Researcher: How does a nanobody hold on to a surface where arginines and lysines sit among nonpolar side chains? The target is the Lj965 prophage protein.

Target sequence: MTTIIGFEEYFSKIERKNCMRLIPVKQATTLLKRICNDKSKYREIKLLTAKKGRSITVKNNGIELTLIENGYLHFSKNYSLKEISTCRHAVQAAFRKEFPRSNRAYLMTVLE

Starting nanobody, numbered sequentially along the chain: EVQLVESGGGLVQAGGSLRLSCVASGIFSDDSPTAWYRQPPGNERDWVATIEDDDIDYADSVKGRFTVSRDNAKNTLYLQMNSLEPEDTATYYCWDDLRQIWGQGTLVTVSS

Modelled complex:
């Protein structure tokens, strides 16, 4: 395994047992707020609904934040990390849209 | 090779207290977010608390009763558990987010 093979392939191999964690949506919103910062320790966060039918993925490369929705909406959009408030609003809106009645979410993370 | 070792679990009556320890064989100096999770018998492993730098977040079910602290000189993360309830019965695990590793767990049993 290497980080070069990509987030999706890495997480599909680990997702079953070791690296996917169940967290309350309140903690999910805290983490989403934290990744919207150019000094974030997280490179990627993926959140899935309990049935894993919907997800959002947030990637942070230090300059841009990439928001990927895969649920009611299917799209990807980049935001400048110079505009933290815009990033946070976009991520929060996506989370509310895709997780409207959820109490918990599955979390996967990638750091450095 | 880094390992996390939890200790301090045991049998305690409701209303009692325990302090859990999570000792890393490496160093926590890379500022990895570190967390406590718990797995009640027959249930999923649920989030309890996370420490990231100076930020500490708690699950609502433990807030006010559990306290996380860290001793950097000993590479040890602590979980002080007060006012224990039977619903706190679980195997408690330490999680290192950067390394994506779990400890082996320590069993806490709270009798009524």
């Amino acid at each position: 395994m290497t980080t070069i093979i990509g987030f999706e392939e890495y997480f599909s191999k680990i997702e079953r047992k070791n690296c996917m964690r169940l967290i309350p949506v309140k903690q999910a919103t805290t983490l989403l707020k934290r990744i919207c910062n150019d000094k974030s320790k997280y490179r990627e966060i993926k959140l899935l609904t309990a049935k894993k039918g919907r997800s959002i993925t947030v990637k942070n490369n230090g300059i841009e934040l990439t928001l990927i929705e895969n649920g009611y909406l299917h799209f990807s959009k980049n935001y400048s990390l110079k505009e933290i408030s815009t990033c946070r609003h976009a991520v929060q809106a996506a989370f509310r849209k895709e997780f409207p009645r959820s109490n918990r979410a599955y979390l996967m993370t990638v750091l450095e | 090779e880094v390992q996390l070792v939890e200790s301090g679990g045991g049998l305690v009556q409701a209303g009692g207290s325990l302090r859990l320890s999570c000792v890393a064989s490496g160093i926590f100096s890379d500022d990895s977010p570190t967390a406590w999770y718990r797995q009640p018998p027959g249930n999923e492993r649920d989030w309890v608390a996370t420490i990231e730098d100076d930020d500490i977040d708690y699950a609502d079910s433990v807030k006010g009763r559990f306290t996380v602290s860290r001793d950097n000189a000993k590479n040890t993360l602590y979980l002080q558990m007060n006012s224990l309830e039977p619903e706190d019965t679980a195997t408690y695990y330490c999680w290192d987010d950067l390394r994506q590793i779990w400890g082996q767990g320590t069993l806490v049993t709270v009798s009524s």

Modeller: The structures and binding effects here all come from computation, not measurement. Initially, the binder's framework lies against the target strand around L22, CDR2 faces R34 and K41, and CDR3 meets R21, T109 and L111. Each mutant is compared with the reference, the best design so far.

Researcher: What does D97→W/L98→F do in the binder's CDR3?

Modeller: The modelled interaction gets much weaker. D97 forms a salt bridge with target R21, hydrogen-bonds to T109 and rests against L111, which binder L98 only grazes. With both aromatics, no reliable complex emerges. Lost charge or added bulk could be responsible.

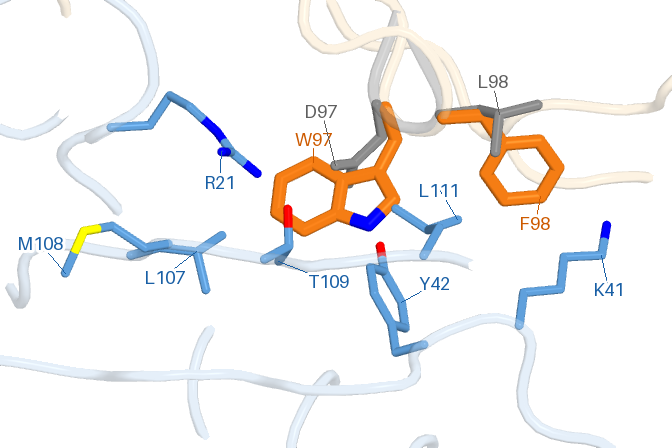
D97→W/L98→F overlaid on the reference pose, with old side chains gray, new ones orange and target residues, including R21, T109 and L111, blue. These views use one predicted model apiece and draw its polar contacts as dashes; a bond that most other predictions lack is treated as absent in the text.

Researcher: And L98→A alone?

Modeller: It is inferior by the score. Alanine, like leucine, just brushes target L111, so the contacts do not explain the drop.

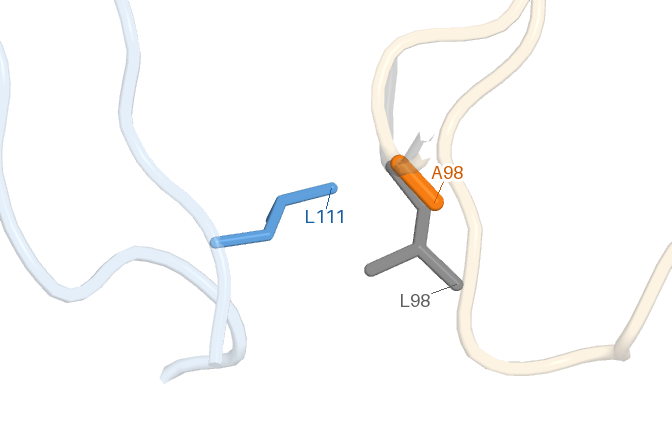
L98→A beside target L111.

Researcher: What about S29→F in CDR1?

Modeller: The modelled interaction gets stronger, and this becomes the reference. Neither residue makes lasting contact with the target, and binder E52 loses its salt bridge to target R34, leaving the gain unexplained.

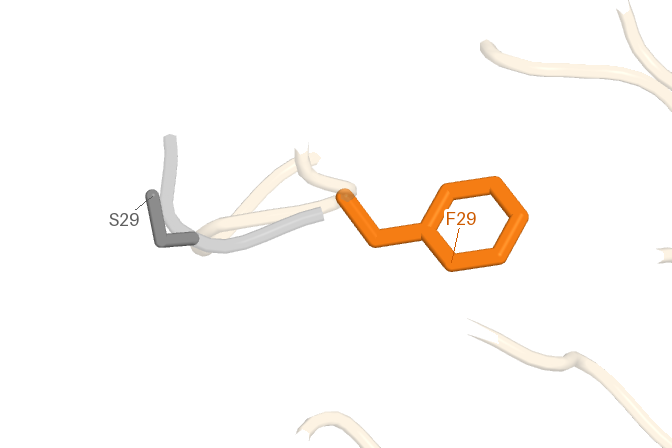
S29→F, with the old binder overlaid on the new pose and no target residue near enough to draw.

Researcher: How does D97→E fare?

Modeller: It is far inferior by the score. Aspartate pairs with target R21 and now hydrogen-bonds to Y42 as well as T109, whereas the glutamate mutant cannot be placed with confidence. The charge is unchanged, so the extra methylene probably disturbs the fit.

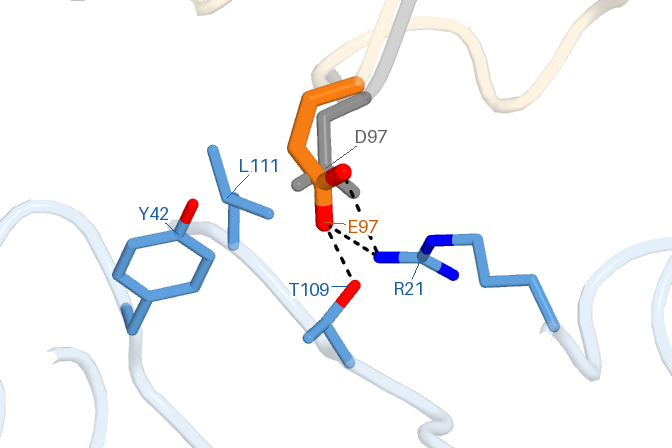
D97→E among target R21, Y42, T109 and L111.

Researcher: And D97→G?

Modeller: The modelled interaction gets much weaker, with no dependable arrangement of the partners. Glycine has no side chain to offer target R21, Y42 or T109, suggesting that avoiding bulk is not enough here.

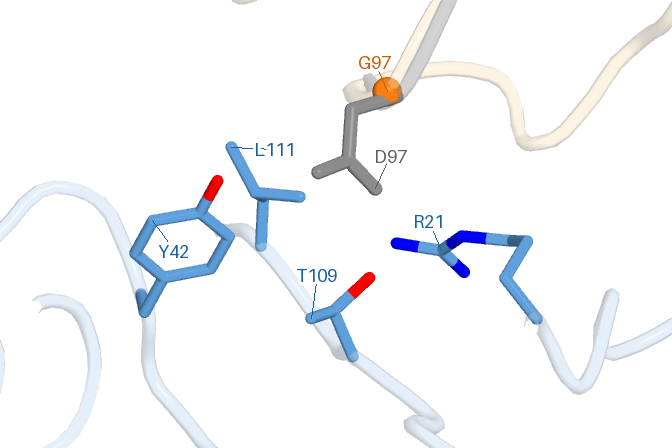
D97→G overlaid on the reference pose, near target R21, Y42, T109 and L111.

Researcher: What happens with D55→Q in CDR2?

Modeller: This mutant is superior by the score and becomes the reference. Glutamine gives up the salt bridge to target R34 but still lies against it. Meanwhile, binder P33 and D97 settle against target Y42, and binder E52 gains a hydrogen bond to the backbone of target K41. Better seating of the neighbouring loops may outweigh the lost charge pair.

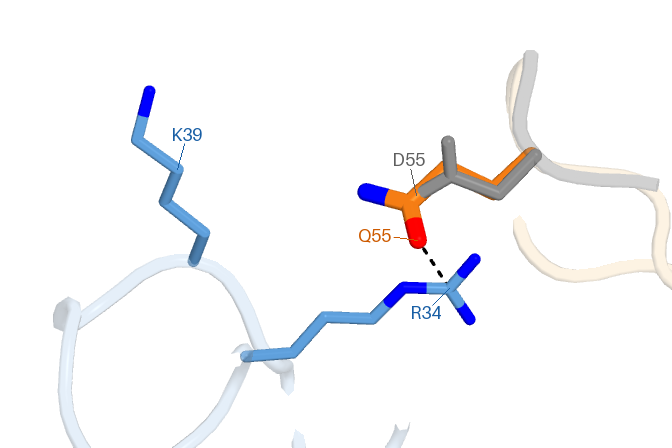
D55→Q with target R34 and K39.

Researcher: What does D31→N do in CDR1?

Modeller: The score is essentially unchanged, so the reference keeps D31. Both residues hydrogen-bond to target K41 through their backbone, which plausibly makes the side-chain charge dispensable.

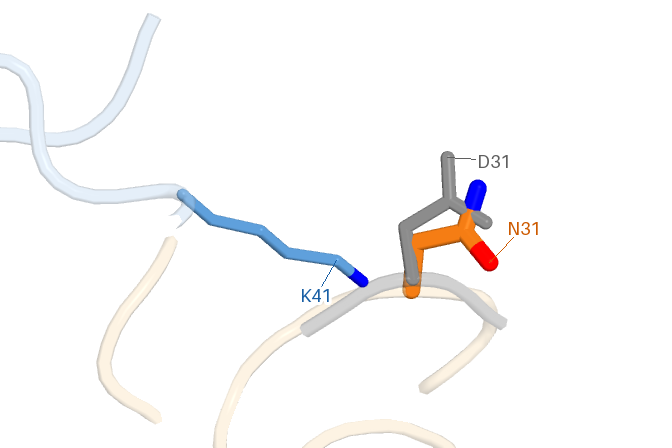
D31→N beside target K41.

Researcher: And P33→A/D97→N, spanning CDR1 and CDR3?

Modeller: The pair is far inferior by the score. In the reference, P33 and D97 both lean on target Y42 and L111, and D97 pairs with R21. Without the proline ring and that charge, no convincing complex is predicted. This mutant cannot separate the effects.

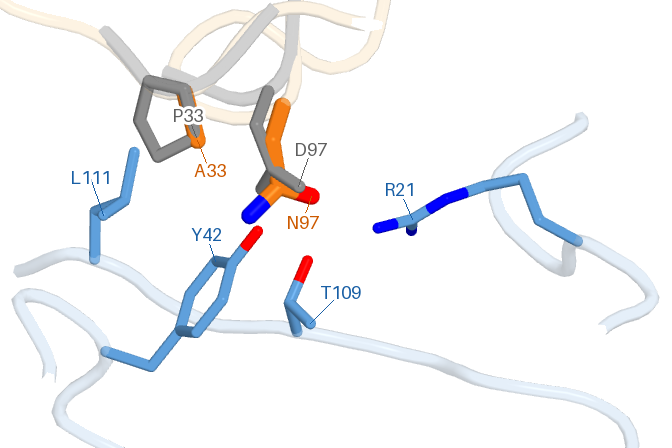
P33→A/D97→N overlaid on the reference pose, near target R21, Y42, T109 and L111.

Researcher: What does D97→E do with Q55 present?

Modeller: The modelled interaction gets weaker, so D97 stays. This time glutamate keeps the salt bridge to target R21 and the hydrogen bond to T109, but loses the one to Y42. Binder P33 shifts from target Y42 to K41, binder E52 trades target K41 for a salt bridge with R34, and binder D57 loses its hydrogen bond to target Q27. The longer acid seems to fit only by unsettling other contacts.

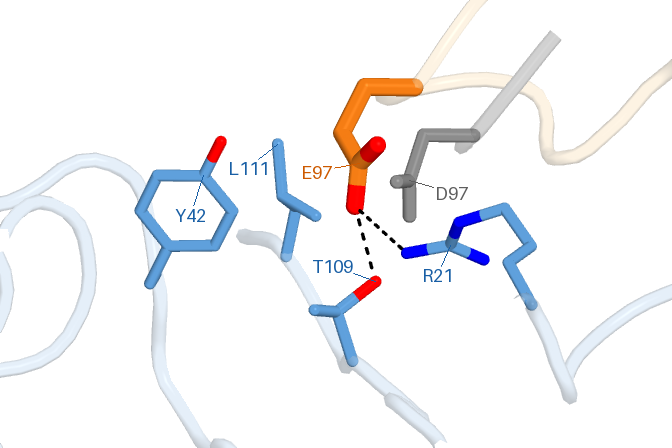
D97→E with target R21, Y42, T109 and L111.

Researcher: How about P33→R?

Modeller: By the score, it is far inferior. Proline nestles against target Y42 and L111, while the arginine mutant finds no credible placement. A long cation may be both too large and unwelcome near target R21.

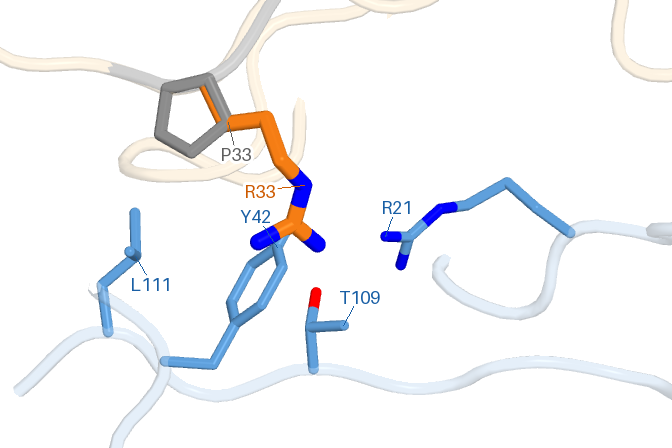
P33→R overlaid on the reference pose, near target R21, Y42, T109 and L111.

Researcher: What comes of E52→D/L98→K, in CDR2 and CDR3?

Modeller: The modelled interaction gets stronger, and both edits enter the reference. Where E52 hydrogen-bonds to the backbone of target K41, the shorter D52 forms a salt bridge with its side chain. L98 rests on target L111, whereas K98 only skims L111 and E112. Binder P33 and D97 lose their packing against target Y42, and P33 meets K41. The new salt bridge is a plausible cause, but neither edit is isolated here.

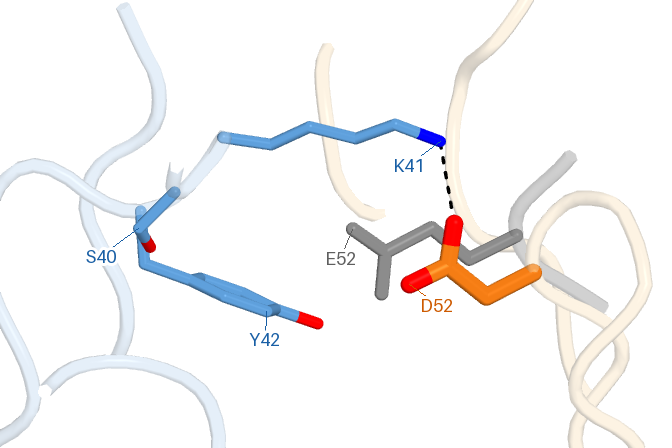
E52→D with target S40, K41 and Y42.

Researcher: And D52→Q/K98→L?

Modeller: That mutant is far inferior by the score and has no trustworthy pose. Glutamine cannot replace the salt bridge to target K41, while position 98 only skirts the target in the reference. Since earlier references tolerate L98, the neutral residue at 52 is the likelier cause.

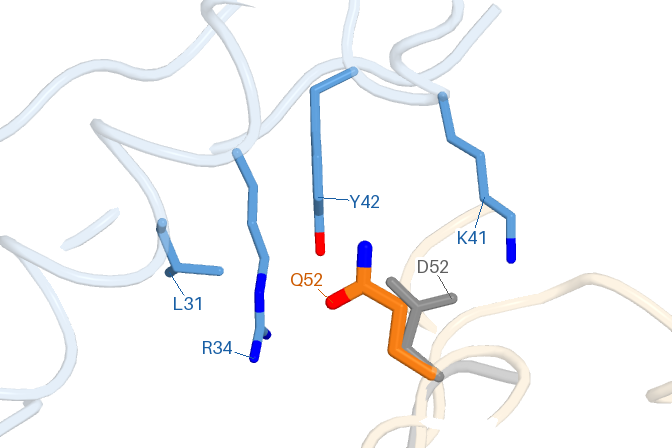
D52→Q overlaid on the reference pose, near target L31, R34, K41 and Y42.

Researcher: What about D52→E, keeping K98?

Modeller: The modelled interaction gets weaker. Glutamate still touches target K41, but the salt bridge disappears. This isolates position 52 and suggests that aspartate's shorter reach places the charge better.

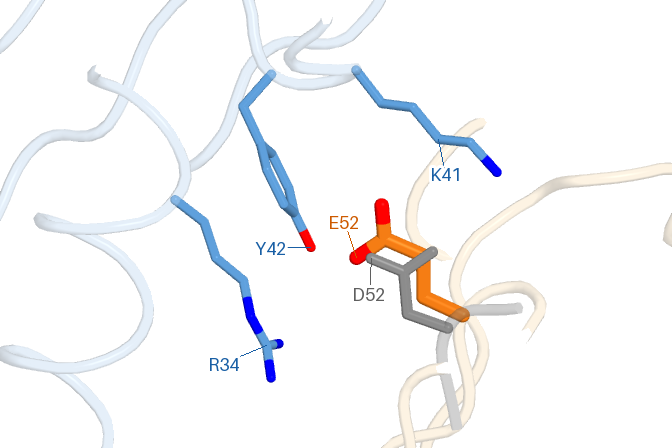
D52→E with target R34, K41 and Y42.

Researcher: How does P33→Y/D57→N fare?

Modeller: It comes out far inferior by the score, and its placement is uncertain. In the reference, P33 sits against target K41 and L111, while D57 in CDR2 hydrogen-bonds to target Q27 and pairs with R34. Tyrosine may crowd the interface, and asparagine removes a charge, so either could contribute.

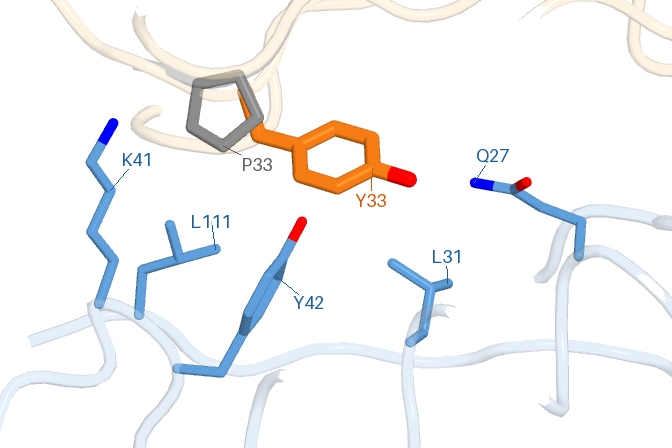
P33→Y overlaid on the reference pose, near target Q27, L31, K41, Y42 and L111.

Researcher: And D31→E/D53→Q?

Modeller: The modelled interaction gets weaker. E31 keeps the backbone hydrogen bond to target K41 but no longer packs against it, and Q53 in CDR2 reduces a salt bridge with that lysine to a hydrogen bond. Binder P33 and W95 also lose their packing against target K41 and C19, respectively. A looser hold on K41 may explain this, though each edit's share is unknown.

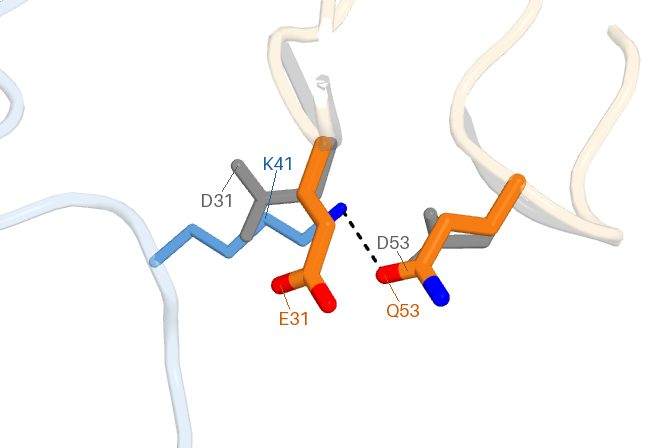
D31→E/D53→Q around target K41.

Researcher: What does P33→Y do by itself?

Modeller: It is far inferior by the score. Proline's fit against target K41 and L111 gives way to an unresolved complex, so this edit is damaging even with D57 intact. Proline may supply both compact packing and a restrained loop shape.

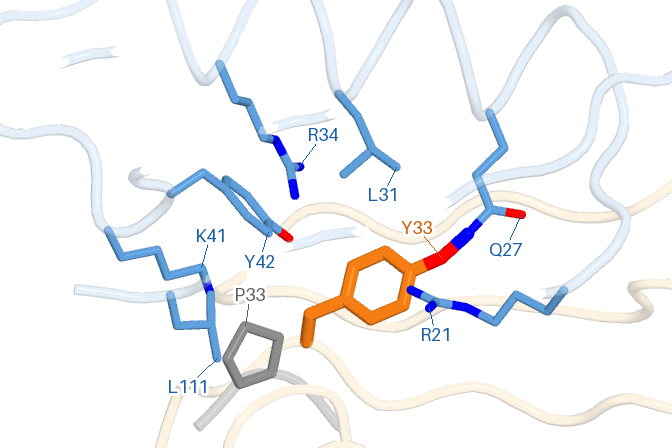
P33→Y among target residues including R34, K41, Y42 and L111.

Researcher: And D97→N by itself?

Modeller: The modelled interaction gets much weaker, and no reliable pose remains. Asparagine is about aspartate's size and can hydrogen-bond, but cannot form the salt bridge to target R21. Together with the glutamate mutants, this suggests that both charge and length matter.

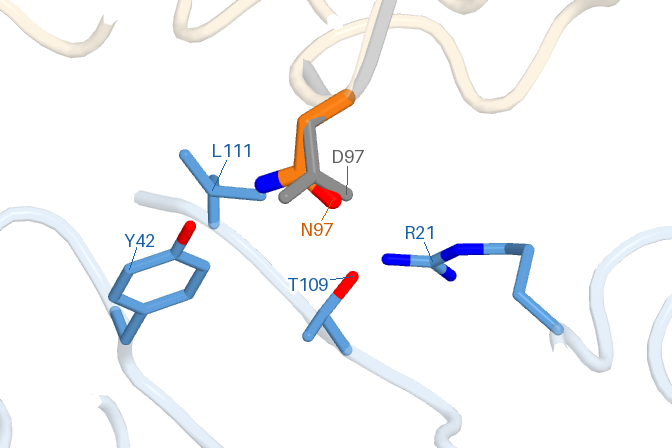
D97→N overlaid on the reference pose, near target R21, Y42, T109 and L111.

Researcher: Which design is best overall?

Modeller: The one carrying S29→F/E52→D/D55→Q/L98→K, which is far superior to the start by the score.

Its sequence: EVQLVESGGGLVQAGGSLRLSCVASGIFFDDSPTAWYRQPPGNERDWVATIDDDQIDYADSVKGRFTVSRDNAKNTLYLQMNSLEPEDTATYYCWDDKRQIWGQGTLVTVSS

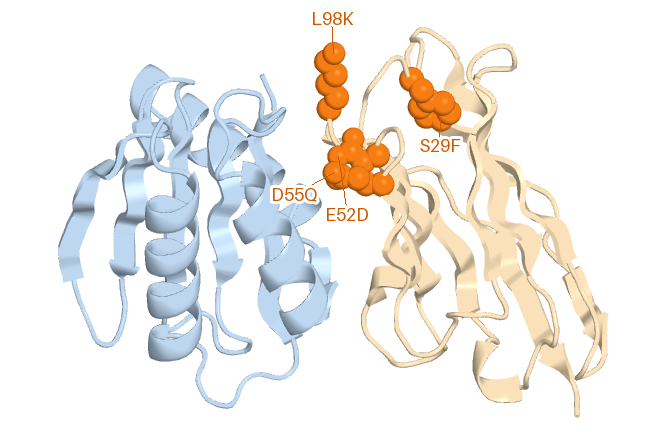
The final complex, with the target pale blue, the binder pale orange and side chains that differ from the start as orange spheres.

Researcher: So what does this target want from a binder?

Modeller: The predictions favor short, precisely placed acids: binder D97 against target R21, Y42 and T109, and binder D52 against target K41. Binder D53 and D57 also form salt bridges, to target K41 and R34, though neither is edited alone. Not every basic residue calls for more acid, since neutral Q55 is preferred beside target R34 and binder position 31 accepts asparagine.

They also favor proline at binder position 33, against target K41 and L111. Binder F29 helps for no evident reason, and K98's own contribution is unresolved. The binder's unedited Y37, W47, W95 and W102 provide aromatic packing around target R21 and L22, while its D46 and D60 pair with target R104 and K26.

On these predictions, the binder edits to avoid are lengthening or neutralizing the acids at 52 and 97, putting a large side chain at 33, and trimming 98 to alanine.